# Interface edits in a minibinder against ATP--cob(I)alamin adenosyltransferase

The target was ATP--cob(I)alamin adenosyltransferase from Pseudomonadota, possibly a single domain of it.

Target sequence: MLMDVSKFPLVWMELNAPGPDPGASPFAEFEALLARKEVFVLLNDEGLDSGAPEHSPEEMKQASLWMKRHKSELRAFVKAGIYIEPNAAKRLATKAFALVYEKFWGYPMLTVETKDEALTLARKLLEG

Starting minibinder: GKEPEKILKKIKKVVKGKSEEAVKIVTGIIKSSDSFSPPEVYMYIEMLIEVFGVDYEELEKAQ

Modelled complex:
């Protein structure tokens, strides 16, 4: 997982990319973001497609424990996770998943068709 | 493959009678599973397991 903070408070996230330090926690960059105590938006254009065989039950359990420890910070500082998904049927199908996503992460999942729509939505969320 | 869909159906059986919300969500994901790649569906499965406290032992026993 890589996080590009060069355009903060717009934070581009690559879920499938290897981290910059293979020996570090996969959440180290996310923790550093939360420690800033400033609101931001996560943006992703990969969709939710990941190497599912690599998401073992143990890895998901560790992610869940991390989320539980940081849920108040996630809720306070992450305005949304915005996912760019060009496929209209897939965007419609994510509605049920979005309820599970917010319970899991503590912040809402939003989907849009294009990058321009994602940036417009992100700026609006940060103003309000 | 339809391995992720089989797991979703097992989850649905485990949560039946425990959470109507979980049943509705899992049913919606099953109906929409053709819109997602297998890796995407596996990610939904892991989140469902955690959010609804699905016991891995019960999941293994579900056929």
């Amino acid at each position: 997982m890589l996080m590009d903070v060069s355009k903060f408070p717009l934070v581009w996230m690559e879920l499938n990319a290897p981290g910059p330090d293979p020996g570090a926690s996969p959440f180290a960059e996310f923790e550093a973001l939360l420690a800033r105590k400033e609101v931001f938006v996560l943006l992703n254009d990969e969709g939710l497609d990941s190497g599912a065989p690599e998401h073992s039950p143990e890895e998901m359990k560790q992610a869940s424990l991390w989320m539980k420890r940081h849920k108040s910070e996630l809720r306070a500082f992450v305005k949304a996770g915005i996912y760019i998904e060009p496929n209209a049927a897939k965007r419609l199908a994510t509605k049920a998943f979005a309820l599970v996503y917010e319970k899991f992460w503590g912040y809402p999942m939003l989907t849009v068709e294009t990058k321009d729509e994602a940036l417009t939505l992100a700026r609006k969320l940060l103003e309000g | 493959g339809k391995e992720p869909e089989k797991i979703l159906k097992k989850i649905k059986k485990v949560v039946k009678g425990k959470s109507e919300e979980a049943v509705k969500i899992v049913t919606g994901i099953i109906k929409s599973s053709d819109s997602f790649s297998p890796p995407e569906v596996y990610m939904y499965i892991e989140m469902l397991i955690e959010v609804f406290g699905v016991d891995y032992e019960e999941l293994e026993k579900a056929q």

All structures and binding changes described here were predicted by a computational model, and none was measured.

## Binder helix 3 and its surroundings

The first variant carried p.Met47Asn in helix 3 of the starting binder, where the methionine lay against target Phe97, Phe104 and Trp105. Computed binding went down sharply, so the starting design remained the template, the best design so far and the basis for the next edits. The model could not place the variant reliably. A short, polar amide was probably a poor match for this aromatic patch.

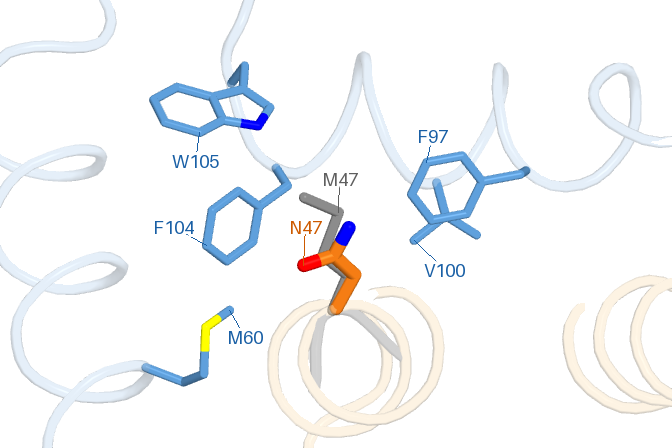
Binder edit p.Met47Asn laid onto the template's pose, with the old side chain gray, the new one orange, and target residues including Phe97, Phe104 and Trp105 blue. Only one of the repeated predictions is pictured each time, with dashes for its possible hydrogen bonds; some don't hold up in repeat predictions, and the text doesn't count them.

In p.Ile25Phe + p.Ser37Asn + p.Tyr56Trp, the replaced helix 2 isoleucine had contacted target Val100, while the loop serine and helix 4 tyrosine had grazed target Asp49 and Pro57, respectively. Predicted affinity was much lower. No dependable complex emerged. The larger rings may have crowded the interface, but the three effects could not be separated.

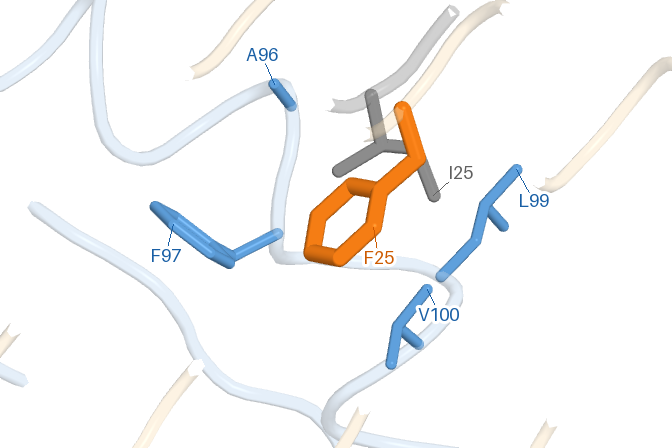
Binder edit p.Ile25Phe beside target Ala96, Phe97, Leu99 and Val100.

The single edit p.Glu46Phe replaced a helix 3 glutamate that rested on target Met60. By the model, this variant was far less likely to bind. Its position on the target was uncertain. Although phenylalanine often pairs well with methionine, a rigid ring may have been too bulky here.

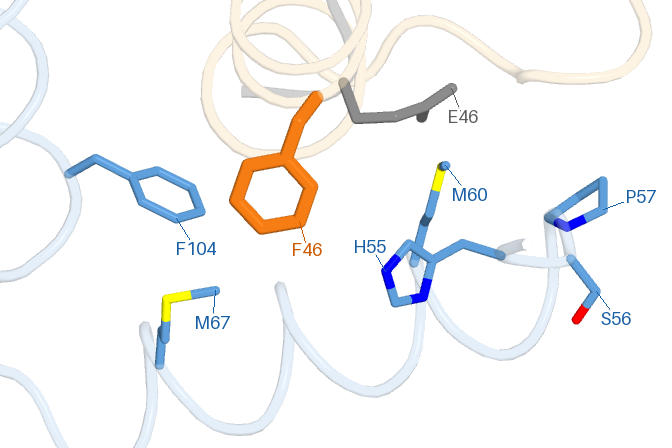
Binder edit p.Glu46Phe with target His55, Pro57, Met60 and Phe104.

Three helix 3 residues changed in p.Tyr42Val + p.Glu46Asn + p.Phe52Met. The tyrosine had no stable partner, the glutamate met target Met60, and the phenylalanine brushed target Val100. The modelled interface deteriorated greatly, leaving no reliable contacts to inspect. Valine and asparagine both favor helices only weakly and might have unsettled helix 3, though neither edit was tested alone.

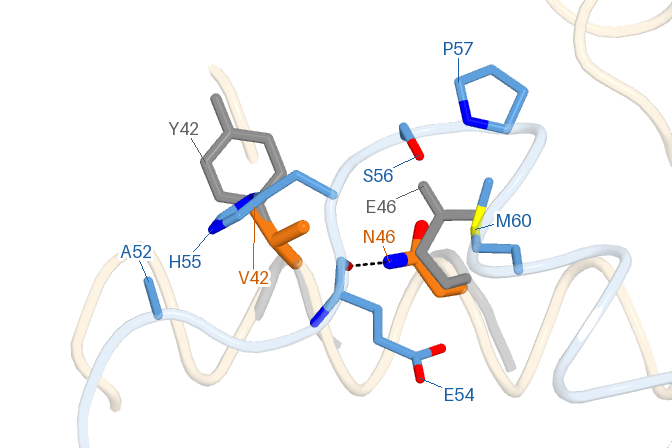
Binder edits p.Tyr42Val + p.Glu46Asn near target Ala52, His55, Pro57 and Met60.

## The polar rim and the aromatic patch

The edit p.Glu50Thr removed a helix 3 glutamate that hydrogen-bonded to target Ser64, leaned on target Phe104 and formed a salt bridge with target Lys68. Computed binding fell steeply. The variant had no well-defined bound position. Threonine, being short and neutral, probably lacked both the reach and the charge suited to this lysine-bearing target helix.

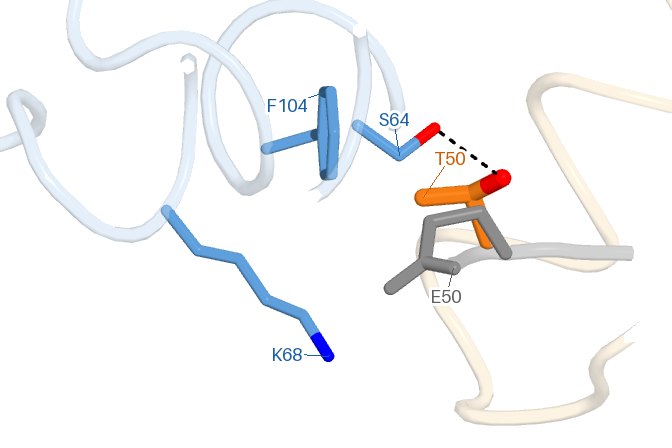
Binder edit p.Glu50Thr opposite target Ser64, Lys68 and Phe104.

In helix 4, p.Tyr56Glu exchanged a ring that only skimmed target Pro57 for an acid. Predicted affinity was essentially unchanged, and the edit was not kept. The glutamate made no lasting contact with the target, suggesting that this peripheral position contributed little in either form.

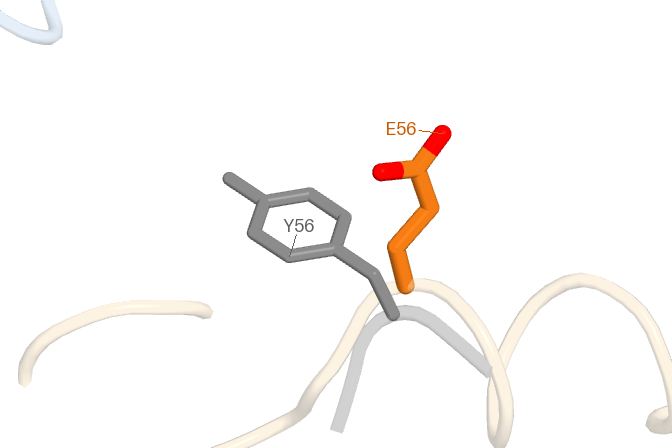
Binder edit p.Tyr56Glu, with the template laid onto the variant's pose and no target residue near enough to be drawn.

The charge reversal p.Glu21Lys altered the helix 2 residue that formed a salt bridge with target Lys103. The model rated this variant less likely to bind and gave no trustworthy arrangement for it. The likely cost was the exchange of an attractive ion pair for two neighboring positive charges.

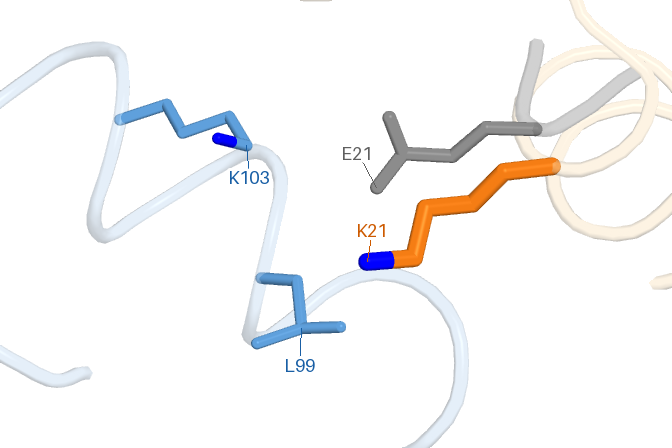
Binder edit p.Glu21Lys beside target Leu99 and Lys103.

With p.Met47Ile, another hydrophobic residue took the methionine's place against target Phe97, Phe104 and Trp105. Computed binding went down, though less than with asparagine. The bound geometry was unresolved. Keeping a nonpolar side chain may have helped, but isoleucine branches next to the backbone and probably could not reproduce methionine's flexible reach.

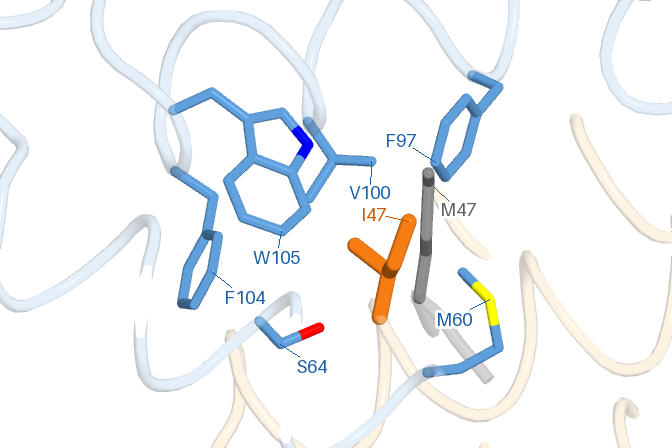
Binder edit p.Met47Ile among target Met60, Phe97, Phe104 and Trp105.

## The flank and contact face of helix 3

The edit p.Tyr42Met changed a helix 3 residue that had no persistent contact with the target. The modelled interface improved, and this variant became the template. Binder Met42 had no regular partner either, but contacts shifted elsewhere. Binder Glu21, Phe36 and Met43 gained packing against target Lys103, Phe97 and His55, respectively, while binder Met47 lost its packing with target Phe97 and Trp105. The benefit therefore seemed indirect, perhaps arising from a change in how the helix sat.

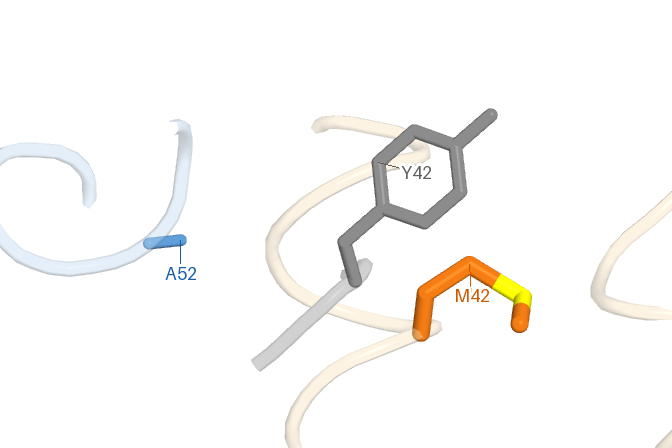
Binder edit p.Tyr42Met near target Ala52.

On this template, p.Ile29Phe + p.Pro39Leu + p.Glu50Gln altered two helices. The helix 2 isoleucine had touched target Ala96 and Phe97, and the helix 3 proline had grazed target Ala52. The glutamate had contacted target Ser64 and Phe104, with its salt bridge now directed to target Lys61. Predicted affinity was far lower. No credible pose was obtained. Loss of the negative charge was a plausible cause, in line with p.Glu50Thr, but the other edits could also have contributed.

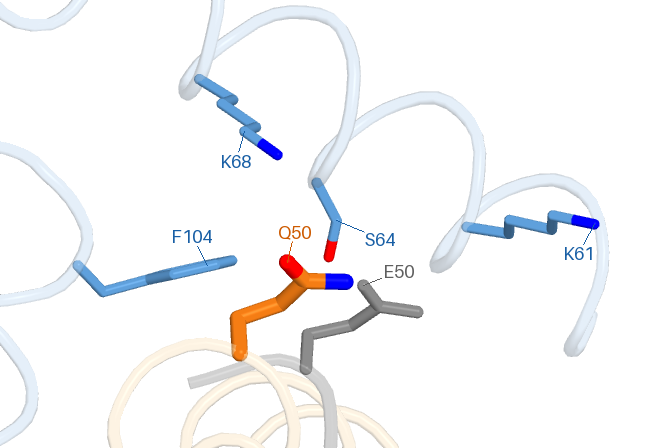
Binder edit p.Glu50Gln with target Lys61, Ser64, Lys68 and Phe104.

Alone, p.Glu50Lys reversed the charge of the same glutamate, the partner of target Lys61 and Ser64. The variant was much less likely to bind, by the model, and could not be positioned with certainty. Lysine is long enough to span the gap, so its failure to substitute pointed to a preference for an acid beside the target's lysines.

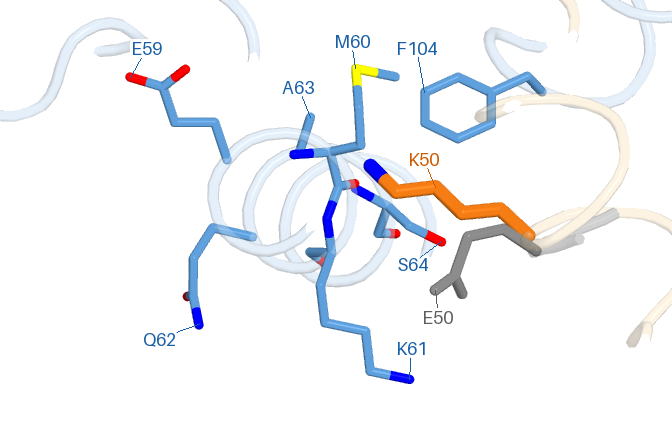
Binder edit p.Glu50Lys laid onto the template's pose, near target Met60, Lys61, Ser64 and Phe104.

The edit p.Met47Leu replaced the methionine that, in this template, sat against target Met60 and Phe104. A large drop in computed binding followed, with no settled complex. Leucine resembles methionine in size and hydrophobicity, so the three replacements at this position together implied a need for a slender, unbranched, nonpolar chain.

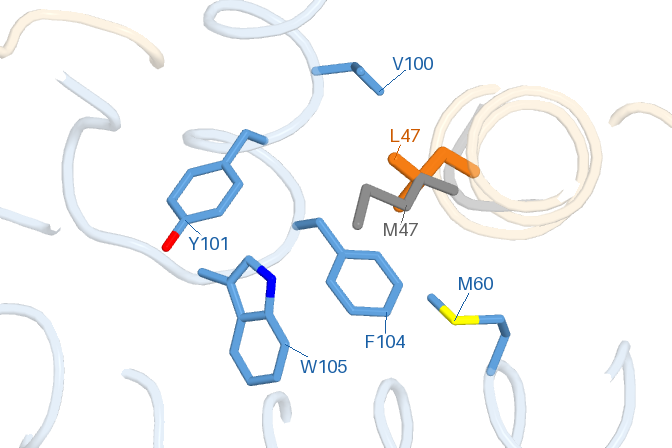
Binder edit p.Met47Leu laid onto the template's pose, among target Met60, Val100, Phe104 and Trp105.

## The surface around target Phe97

In p.Ile25Lys + p.Glu40Val + p.Tyr44Leu, the replaced isoleucine had touched target Leu99. On helix 3, the glutamate had hydrogen-bonded to the backbone of target Asp49, close to that residue's like charge, and the tyrosine had covered target Phe97 and Val100. The modelled interface deteriorated. Binder Lys25, Val40 and Leu44 still reached target Leu99, Asp49 and Phe97, respectively, and binder Ser37 gained hydrogen bonds to target Asp49. However, binder Glu21, Met43 and Met47 lost packing with target Lys103, His55 and Met60, which may have outweighed the gains.

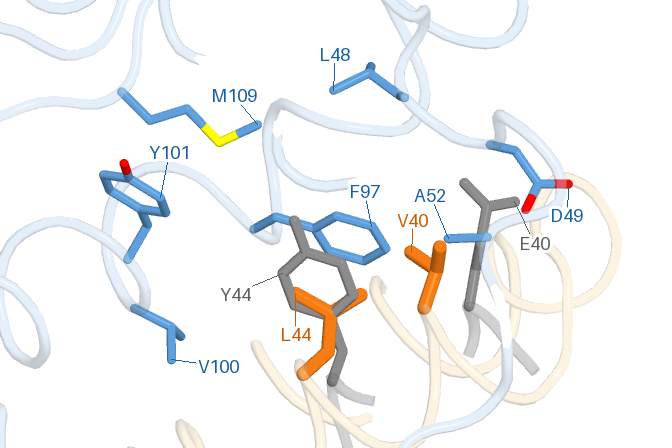
Binder edits p.Glu40Val + p.Tyr44Leu with target Leu48, Asp49, Phe97 and Val100.

The variant p.Lys18Arg + p.Val26Ala + p.Tyr44Gly changed a loop residue and a helix 2 residue, neither with a stable target partner, and removed the ring lying on target Phe97 and Val100. Computed binding stayed about level, and the template was retained. Binder Gly44 scarcely reached target Phe97, and packing with target His55 and Met60 was partly lost. New contacts, including binder Ile25 with target Val100 and binder Ser37 with target Asp49, may have compensated. The tyrosine appeared dispensable, at least in this combination.

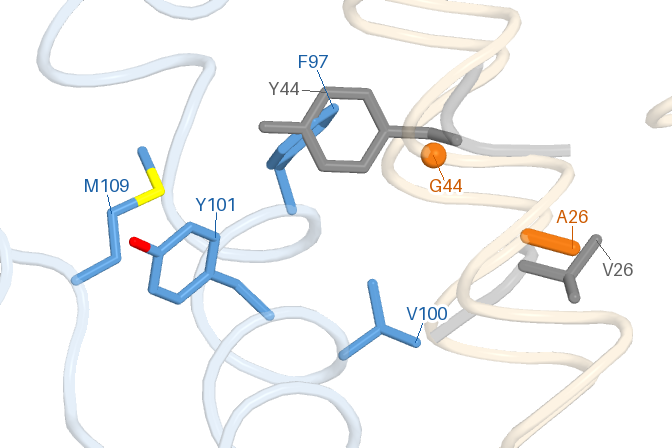
Binder edits p.Val26Ala + p.Tyr44Gly with target Phe97, Val100, Tyr101 and Met109.

The edits p.Ser32Trp + p.Tyr44Leu + p.Glu46Ile replaced a helix 2 serine against target Ala93, the same tyrosine, and the glutamate resting on target Pro57 and Met60. Predicted affinity was lower. Binder Trp32 reached target Leu92 as well as Ala93, binder Leu44 kept only target Phe97, and binder Ile46 retained both of the glutamate's partners. Helix 2 lost packing with target Ala96, Leu99 and Lys103, possibly because the bulky indole shifted it, although no edit was isolated.

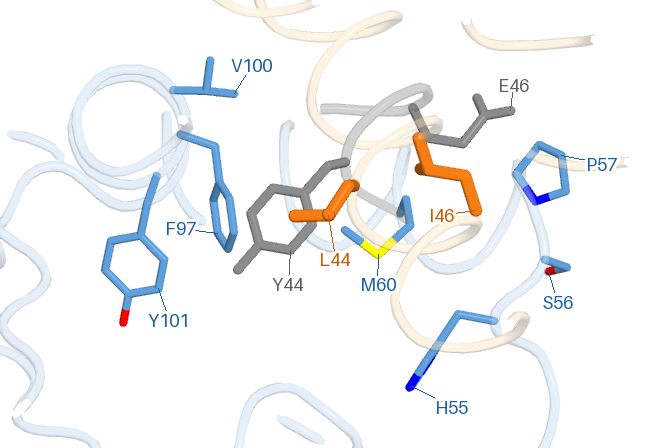
Binder edits p.Tyr44Leu + p.Glu46Ile beside target Pro57, Met60, Phe97 and Val100.

In p.Glu21Gln + p.Ile29Phe + p.Ser37His, the original residues had supplied the salt bridge to target Lys103, packing against target Ala96 and Phe97, and a glancing contact with target Asp49. Computed binding went down. Binder Gln21 merely brushed target Leu99, binder Phe29 kept only target Phe97, and binder His37 remained marginal. Binder Phe36 also lost target Phe97. The missing salt bridge offered one explanation consistent with p.Glu21Lys, and crowding by the new phenylalanine offered another.

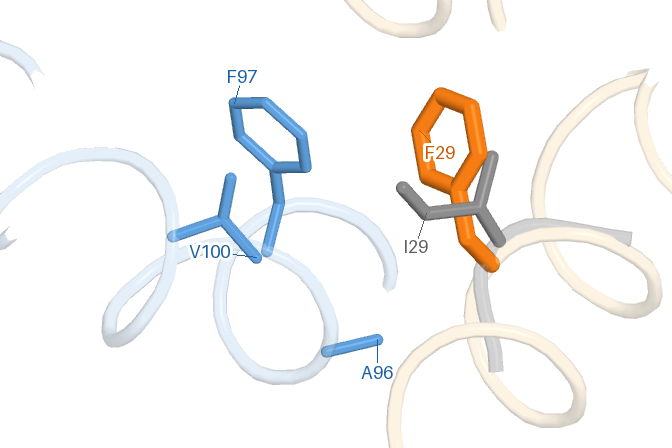
Binder edit p.Ile29Phe next to target Ala96, Phe97 and Val100.

## Target Met60 and the Leu48–Asp49 loop

The edit p.Glu46Ala trimmed the side chain that lay on target Pro57 and Met60 to a methyl group. By the model, binding became far less likely. No reliable structure of the complex was available to explain this. Alanine suits helices well, so lost packing or charge was the more plausible cause, at least on this template.

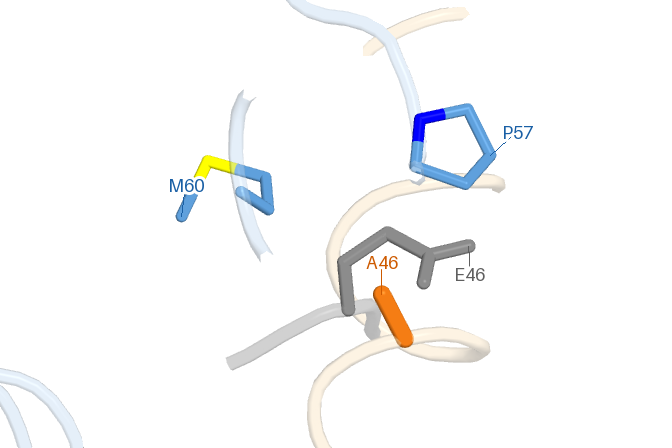
Binder edit p.Glu46Ala laid onto the template's pose, beside target Pro57 and Met60.

The variant p.Ser35Leu + p.Glu40Tyr + p.Glu46Gly replaced a helix 2 serine that grazed target Ala89, Lys90 and Ala93, the acid next to target Asp49, and the acid on target Pro57 and Met60. Predicted affinity was much higher, and all three edits entered the template. Binder Tyr40 lay against target Leu48, Asp49 and Phe97, whereas binder Leu35 and Gly46 made only faint contacts. Target Asp49 also gained packing from binder Phe36 and hydrogen bonds from the backbone and side chain of binder Ser37.

The tyrosine plausibly relieved charge repulsion while covering hydrophobic surface, but no variant isolated it. The hydrogen bonds alone seemed insufficient, since they had also appeared in the variant containing p.Glu40Val. The contacts did not explain why glycine was tolerated at binder position 46 when alanine alone had not been.

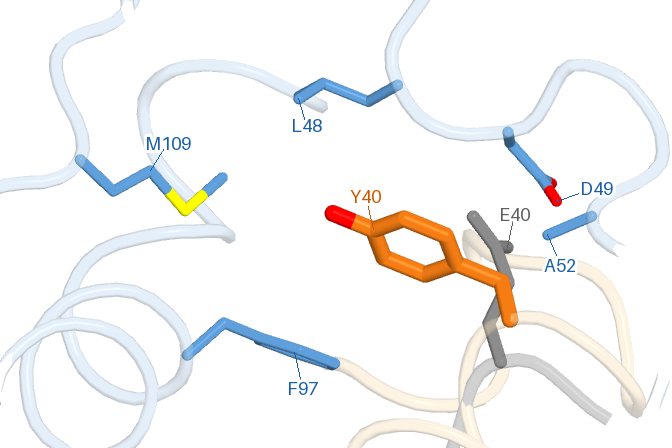
Binder edit p.Glu40Tyr with target Leu48, Asp49, Ala52 and Phe97.

## The interface as a whole

The best design overall carried p.Ser35Leu + p.Glu40Tyr + p.Tyr42Met + p.Glu46Gly. Its computed binding was far above that of the starting design, and its interface was predicted with confidence.

Final minibinder: GKEPEKILKKIKKVVKGKSEEAVKIVTGIIKSSDLFSPPYVMMYIGMLIEVFGVDYEELEKAQ

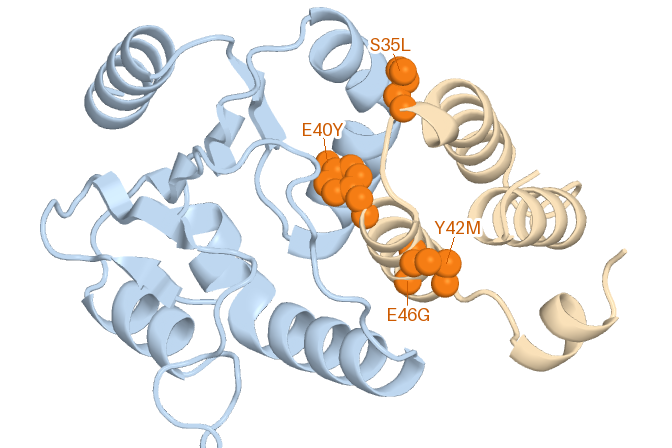
The final complex, with the target pale blue, the binder pale orange and the side chains that differ from the start shown as orange spheres.

The predictions favored a largely hydrophobic binder face over target Leu48, Phe97, Val100 and Phe104. Binder Phe36 was broadly engaged from the loop, supported by Ile29, Leu48 and Val51 on the binder's helices. At binder position 47, flexible methionine was preferred to both polar and branched replacements. At the rim, the model favored acids at binder positions 21 and 50, near target Lys103 and Lys61, although only the former made a salt bridge in the final design. Beside target Asp49, the preferred combination had an uncharged aromatic residue at binder position 40 and a small hydrogen-bonding serine at 37. Methionine was favored over tyrosine at binder position 42, apparently indirectly, while positions 44 and 56 seemed more permissive.

The predictions argued against placing lysines opposite the target's lysines and against replacing binder Met47. Large aromatic residues at binder positions 25, 29 and 32 also accompanied lower predicted affinity, though always alongside other edits. Binder Glu46 was best left alone except in the final combination, the only setting in which its replacement went with higher computed binding.